Researcher: The target is a relaxase/mobilization nuclease domain-containing protein from Haloarcula.

Target sequence: MIVKSDFQTGSAGNLITYISEDAERTVEIRDSTGRKLSEKEIEAFVERSETADMQRQFIIAPDPDAGYTAAEIDQCTRSTLNDWKAEKPSVEYVYGVHARPESGKSHAHVAAIGKQRDLHMETDDLTNLREQTRERFRERTRLRSRERVQERSVTAEQEREVTQAQEGYDDI

Starting minibinder sequence: MIVILYFRNFDSNELILNVDDDDDGSRRFVVPLNDDGRIDDEEWEYLKEILSEEAIEILEEVFGRR

Modeller: All the structures and outcomes here are computed predictions, not measurements.

Researcher: The first round is E54->Y, in the binder's second helix. What happens?

Modeller: The starting design has no reliable placement on the target, so E54 has no contacts to describe. The replacement is predicted to be advantageous and becomes the baseline. Y54 lies against the target's A61, P64 and K105 and hydrogen-bonds to the backbone of P62. An aromatic ring with a polar tip probably suits these loops, which offer both nonpolar surface and exposed backbone.

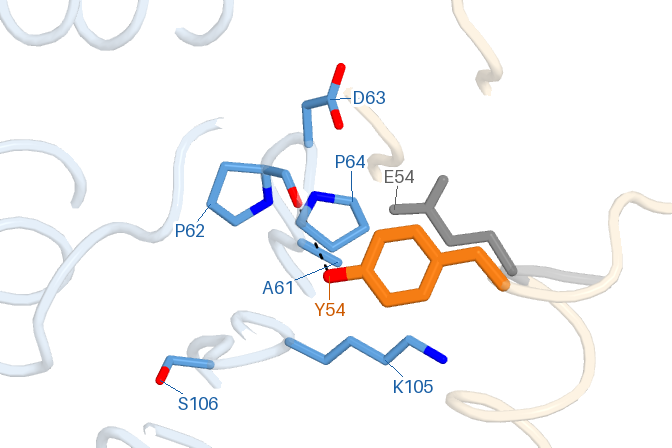
E54->Y near target A61, P62, P64 and K105, with the old side chain gray, the new one orange and target residues blue. In every panel, a dashed line is a polar contact in that particular model; only those that persist from model to model count as bonds in the text.

Researcher: What about M1->G/D11->W?

Modeller: The binder's M1 rests against target P62, T133, R134 and F137, while its loop residue D11 has no consistent partner. The pair is predicted to bind worse, so the baseline stays. The variant no longer has a well-defined position. Losing the methionine's nonpolar contacts is a plausible cause, but the tryptophan could also contribute.

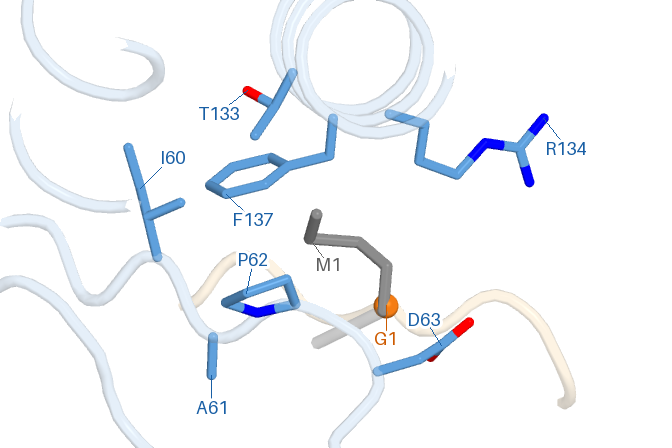
M1->G, with target P62, T133, R134 and F137.

Researcher: And I16->V/R66->N?

Modeller: Neither I16, in the binder's second strand, nor R66, at its C-terminus, makes lasting contact with the target. The replacements are predicted to be tolerated, with no real gain, and are not kept. The new residues also stay off the interface, which probably explains why little changes.

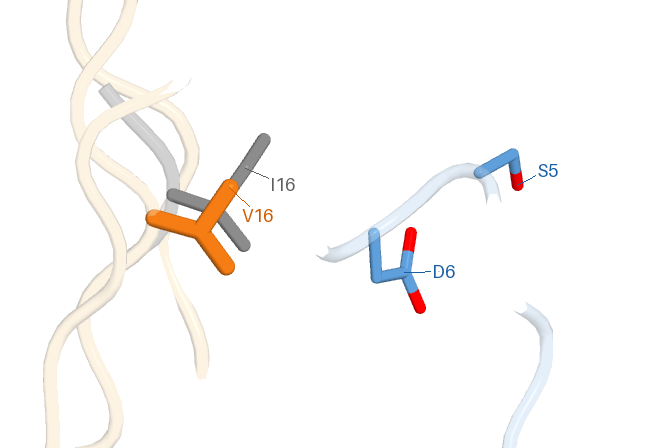
I16->V, with target S5 and D6.

Researcher: How does L5->A/R66->Q fare?

Modeller: L5, in the binder's first strand, touches target R56, F58 and L126, and R66 has no regular partner. Predicted binding is about the same, and the baseline stands. A5 reaches only F58, and Q66 stays uninvolved. Elsewhere, the binder's E61 trades a backbone hydrogen bond to target Y18 for a bond to H109. Leucine's bulk seems dispensable at position 5.

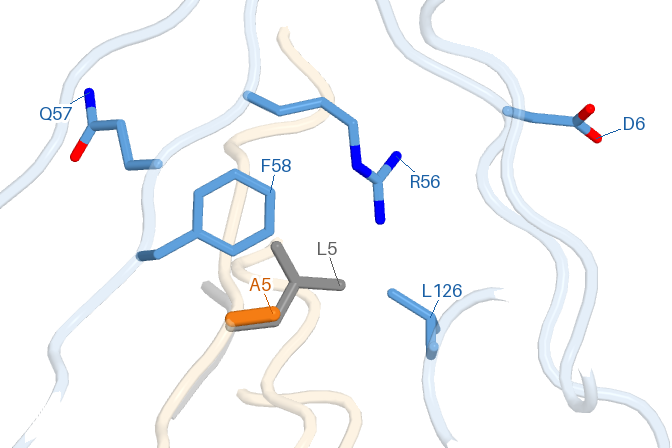
L5->A, with target R56, F58 and L126.

Researcher: What does I4->E do?

Modeller: The binder's I4 pairs backbone to backbone with target I59, as neighboring strands do in a sheet, and their side chains touch. This replacement is expected to reduce affinity sharply and is dropped. No dependable bound arrangement remains. Glutamate probably puts a charge against a hydrophobic partner, and it also favors strand structure less than isoleucine does.

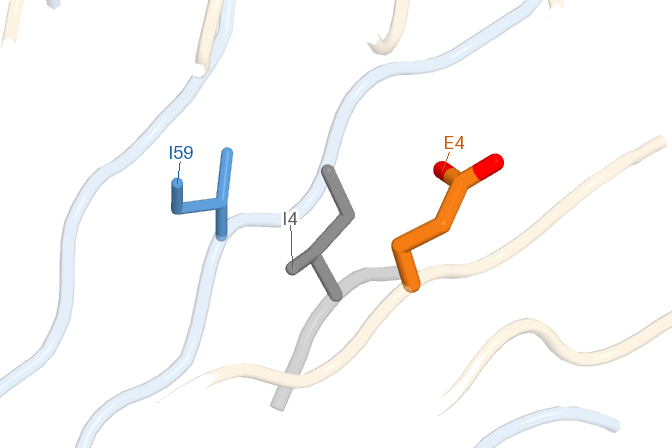
I4->E laid onto the earlier design's pose, beside target I59.

Researcher: Next is E61->W, in the binder's second helix.

Modeller: E61 forms a salt bridge with target R100 and a hydrogen bond to H107, while its backbone bonds to Y18. Tryptophan is predicted to be damaging, so glutamate stays. W61 leans on H107, but those polar interactions are gone. The ring's contact apparently cannot make up for an acid matched to an arginine and a histidine.

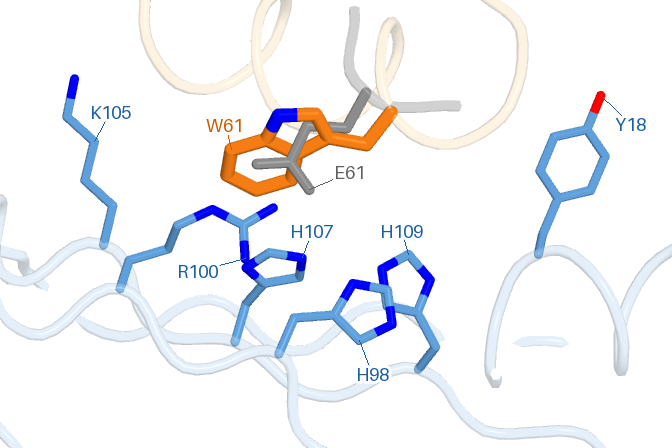
E61->W, with target Y18, R100 and H107.

Researcher: What about V3->M, in the first strand?

Modeller: The binder's V3 touches R130 and T133 on a target helix. Methionine is expected to enhance affinity and joins the baseline. M3 keeps those contacts and also reaches target I60, L126 and L129. The longer, flexible side chain likely fills a hydrophobic space between strand and helix that valine cannot span. Meanwhile, binder F10 picks up target T9, and binder V62 loses a backbone hydrogen bond to target Y18.

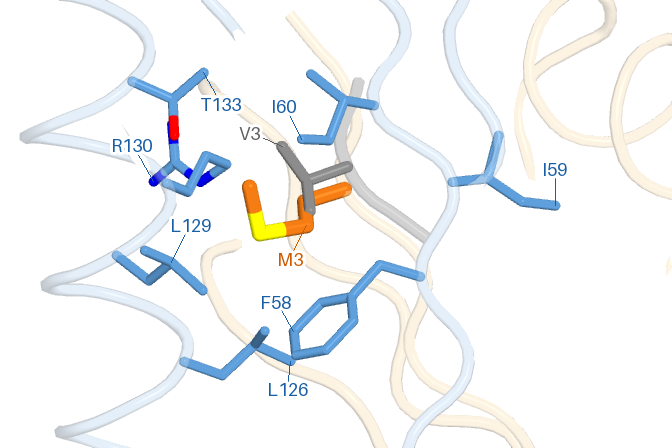
V3->M, with target I60, L126, L129, R130 and T133.

Researcher: And F63->E?

Modeller: F63, in the binder's second helix, has no persistent target contact. The variant is predicted to bind worse and is set aside. E63 has no such contact either, so the interface does not explain the result. The phenylalanine may support the binder's own fold, but that is a guess.

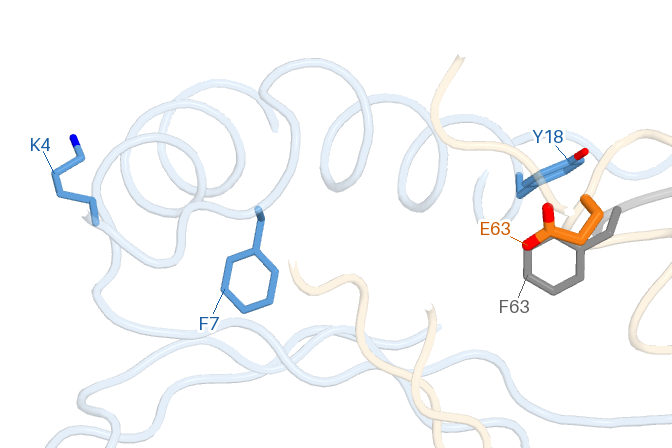
F63->E, with target K4, F7 and Y18.

Researcher: How about I2->L/V62->L?

Modeller: The binder's I2 shares a backbone hydrogen bond with target A61, and its V62 sits against target Y18. Together the replacements are predicted to be advantageous, and both carry forward. L2 keeps the bond and adds side-chain contact with A61, while L62 reaches H109 as well as Y18. Binder M1 gains a backbone bond to target D63, though binder I58 loses touch with A61. The leucines may fit these surfaces more closely, but their contributions cannot be separated.

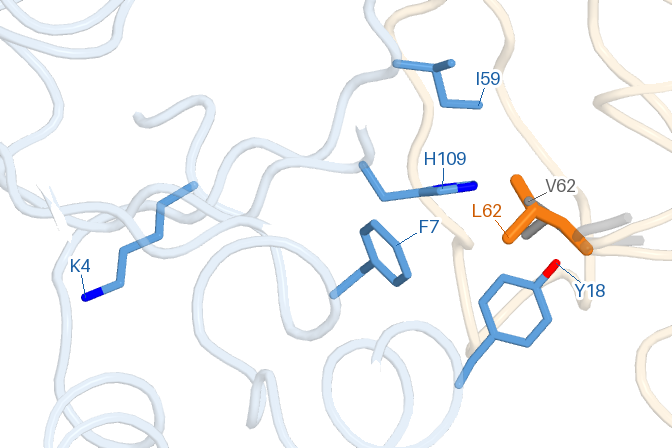
V62->L, with target Y18, I59 and H109.

Researcher: What comes of L5->S/N18->L?

Modeller: The binder's L5 still contacts target R56, F58 and L126, and N18, in its second strand, only grazes L126. This pair is predicted to bind better and becomes the baseline. S5 stays against F58 and hydrogen-bonds to R56 and the backbone of Q57, while L18 settles against target M121 and L126. Plausibly, serine satisfies polar groups along the strand while leucine covers the neighboring hydrophobic patch, though neither earns the credit alone.

Other contacts shift too. Binder M1 gains target A61 and a backbone bond to R130, and binder F7 gains M54. Binder Y6, D22 and E57 lose, respectively, contact with target I59, a salt bridge to R134 and close packing with K105.

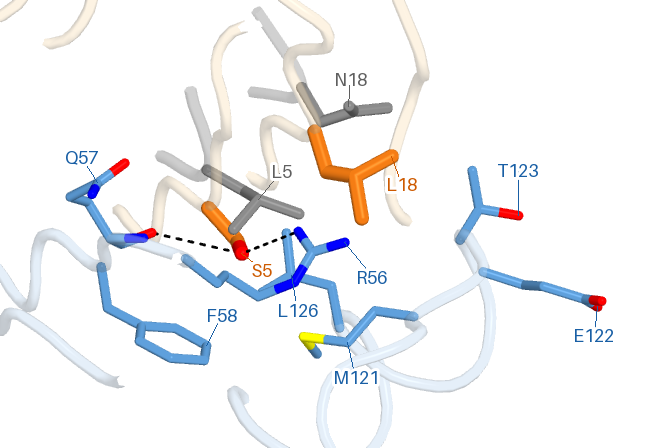
L5->S/N18->L, with target R56, Q57, F58, M121 and L126.

Researcher: What about the charge reversal E57->K?

Modeller: E57, in the binder's second helix, forms a salt bridge with target K105. Lysine is predicted to be tolerated, with no clear change, and is not adopted. K57 has no steady partner. The bridge probably contributes little, as is common for charge pairs exposed to water.

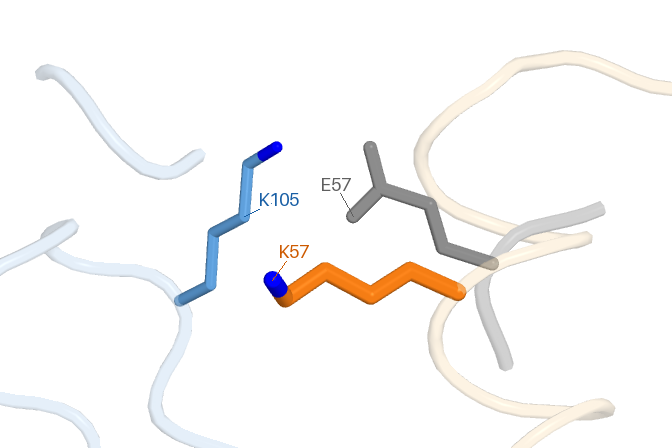
E57->K, with target K105.

Researcher: And L18->A?

Modeller: The binder's L18 lies against target M121 and L126. Alanine is predicted to be strongly damaging, so leucine remains. A18 only brushes L126. Binder S26 also loses its hold on target T123, and binder M1 on A61, although binder D22 regains its bridge to R134. This single replacement suggests that covering the patch with a sizable nonpolar side chain matters greatly in this baseline.

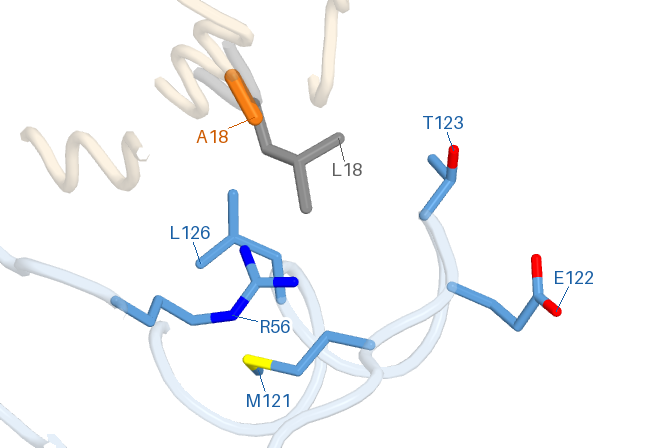
L18->A, with target M121, T123 and L126.

Researcher: How does M1->K/I4->A turn out?

Modeller: The binder's M1 now nestles among target A61, P62, R130, T133, R134 and F137, with backbone bonds to D63 and R130. Its I4 pairs with target I59. The combination is expected to reduce affinity greatly and is discarded. The binder's placement becomes uncertain. Lysine would bring positive charge near arginines, and alanine would cover less of I59, so either or both could be responsible.

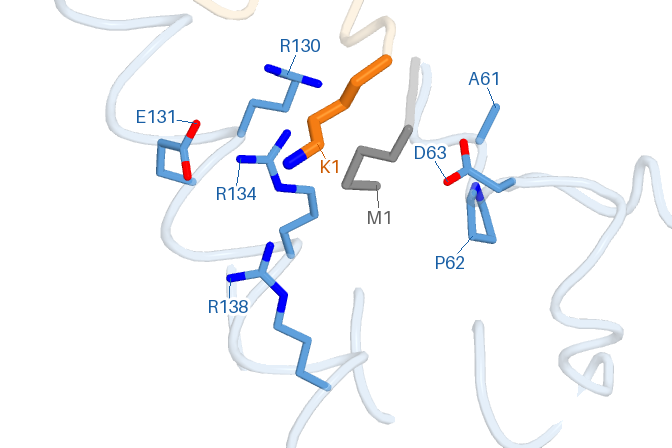
M1->K laid onto the earlier design's pose, with target P62, D63, R130 and R134.

Researcher: What about M3->P/F10->V?

Modeller: The binder's M3 sits among target I60, L126, L129, R130 and T133, and its loop residue F10 now touches target Q8. The variant is predicted to bind far worse, leaving the baseline in place. It has no trustworthy binding geometry. Proline is the likelier culprit, since it removes the long side chain and tends to distort strands, but valine's part is not isolated.

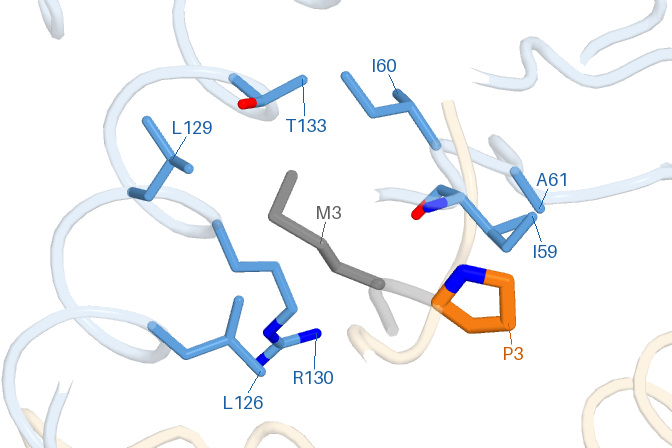
M3->P laid onto the earlier design's pose, with target I60, L126, L129 and T133.

Researcher: And R8->K?

Modeller: R8, in the binder's first strand, makes only glancing contact with target F7. Expected affinity is essentially unchanged, and arginine stays. K8 skims target N14 instead, and binder M1 loses contact with A61. Swapping similar charges at the rim of the interface seems to matter little.

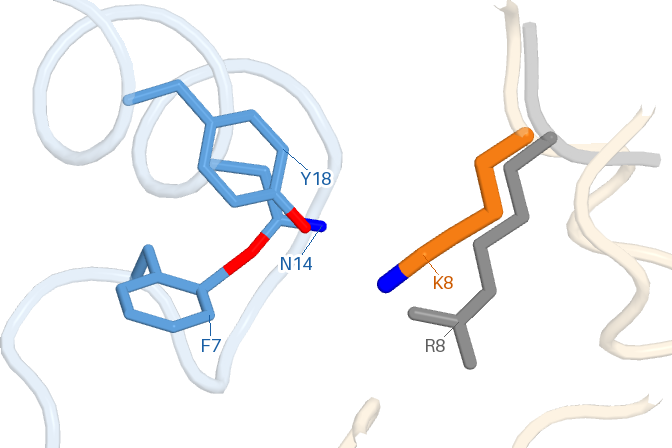
R8->K, with target F7 and N14.

Researcher: What does R38->Q do?

Modeller: R38 lies in a binder loop without a regular target partner. The replacement is predicted to be neutral and is not carried forward. Q38 finds no partner either, so this charge appears unimportant to the interface.

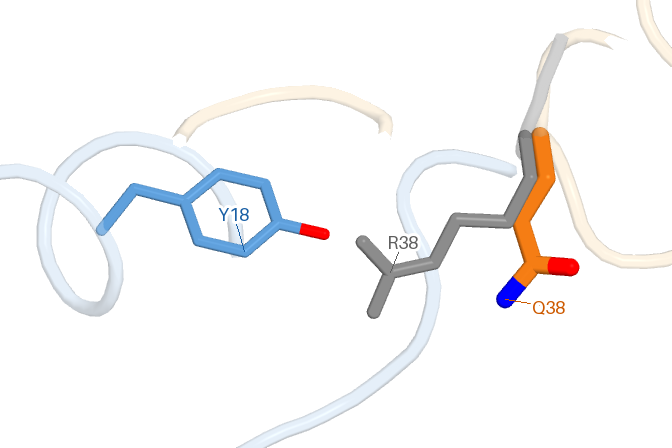
R38->Q, with target Y18.

Researcher: How about F7->V/S26->A?

Modeller: F7, in the binder's first strand, contacts target M54 and R56. Its loop residue S26 touches target T123 and L126 and hydrogen-bonds to T123 and T127. The pair is expected to enhance affinity and enters the baseline. V7 keeps the same partners. A26 retains the packing and a backbone bond to T127 but gives up serine's other hydrogen bonds, while binder Y6 regains contact with target I59. The contacts do not clearly explain the gain. Valine's preference for strands may help, but either replacement could be responsible.

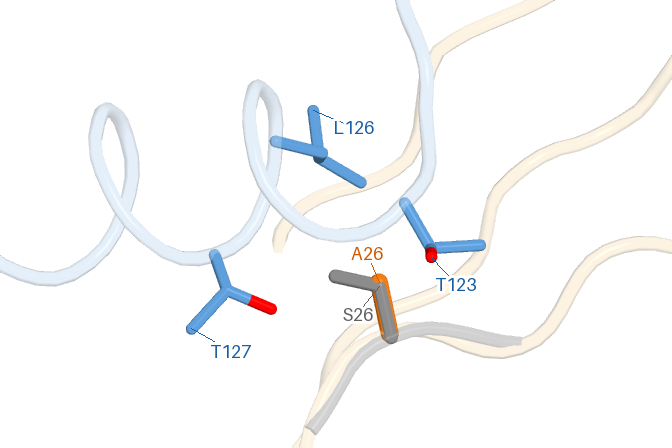
S26->A, with target T123, L126 and T127.

Researcher: And Y6->F?

Modeller: The binder's Y6 pairs with the backbone of target Q57 and rests against Q57 and I59. Phenylalanine is predicted to be tolerated without improving matters, so tyrosine stays. F6 makes the same contacts, suggesting that the hydroxyl adds little.

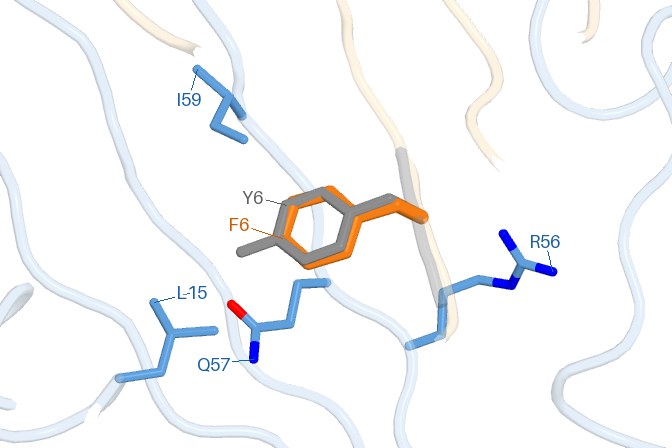
Y6->F, with target Q57 and I59.

Researcher: Which design comes out best overall?

Modeller: It is the one carrying I2->L/V3->M/L5->S/F7->V/N18->L/S26->A/E54->Y/V62->L. It is predicted to bind far better than the starting design, with a confidently modelled interface.

Final sequence: MLMISYVRNFDSNELILLVDDDDDGARRFVVPLNDDGRIDDEEWEYLKEILSEYAIEILEELFGRR

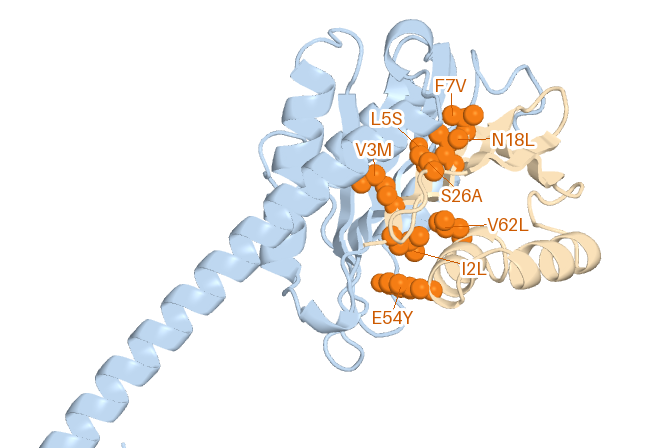
The final complex, with the target pale blue, the binder pale orange and side chains that differ from the start as orange spheres.

Researcher: So what does this target want from a binder?

Modeller: The predictions favor a strand whose positions 2, 4 and 6 pair with the backbone of target A61, I59 and Q57. Along that binder strand, they favor a long hydrophobic residue at 3 and isoleucine at 4. Methionine at 1 fits beside target P62 and F137, although it is only ever replaced alongside another residue. Position 5 can be small, and either tyrosine or phenylalanine serves at 6.

Beside the strand, binder position 18 needs a substantial nonpolar side chain for target M121 and L126. In the binder's second helix, the predictions favor tyrosine at 54 near target P64 and K105, and glutamate at 61 facing R100, with L62 covering Y18 and H109. Binder D20 and D23 also form salt bridges with target R130 and R134, though their value is untested.

The predictions argue against glutamate at binder position 4, alanine at 18, tryptophan at 61 and, less certainly, proline in the pairing strand. They also favor keeping the binder's F63 despite its lack of target contacts, while the charges at 38, 57 and 66 appear to make little difference.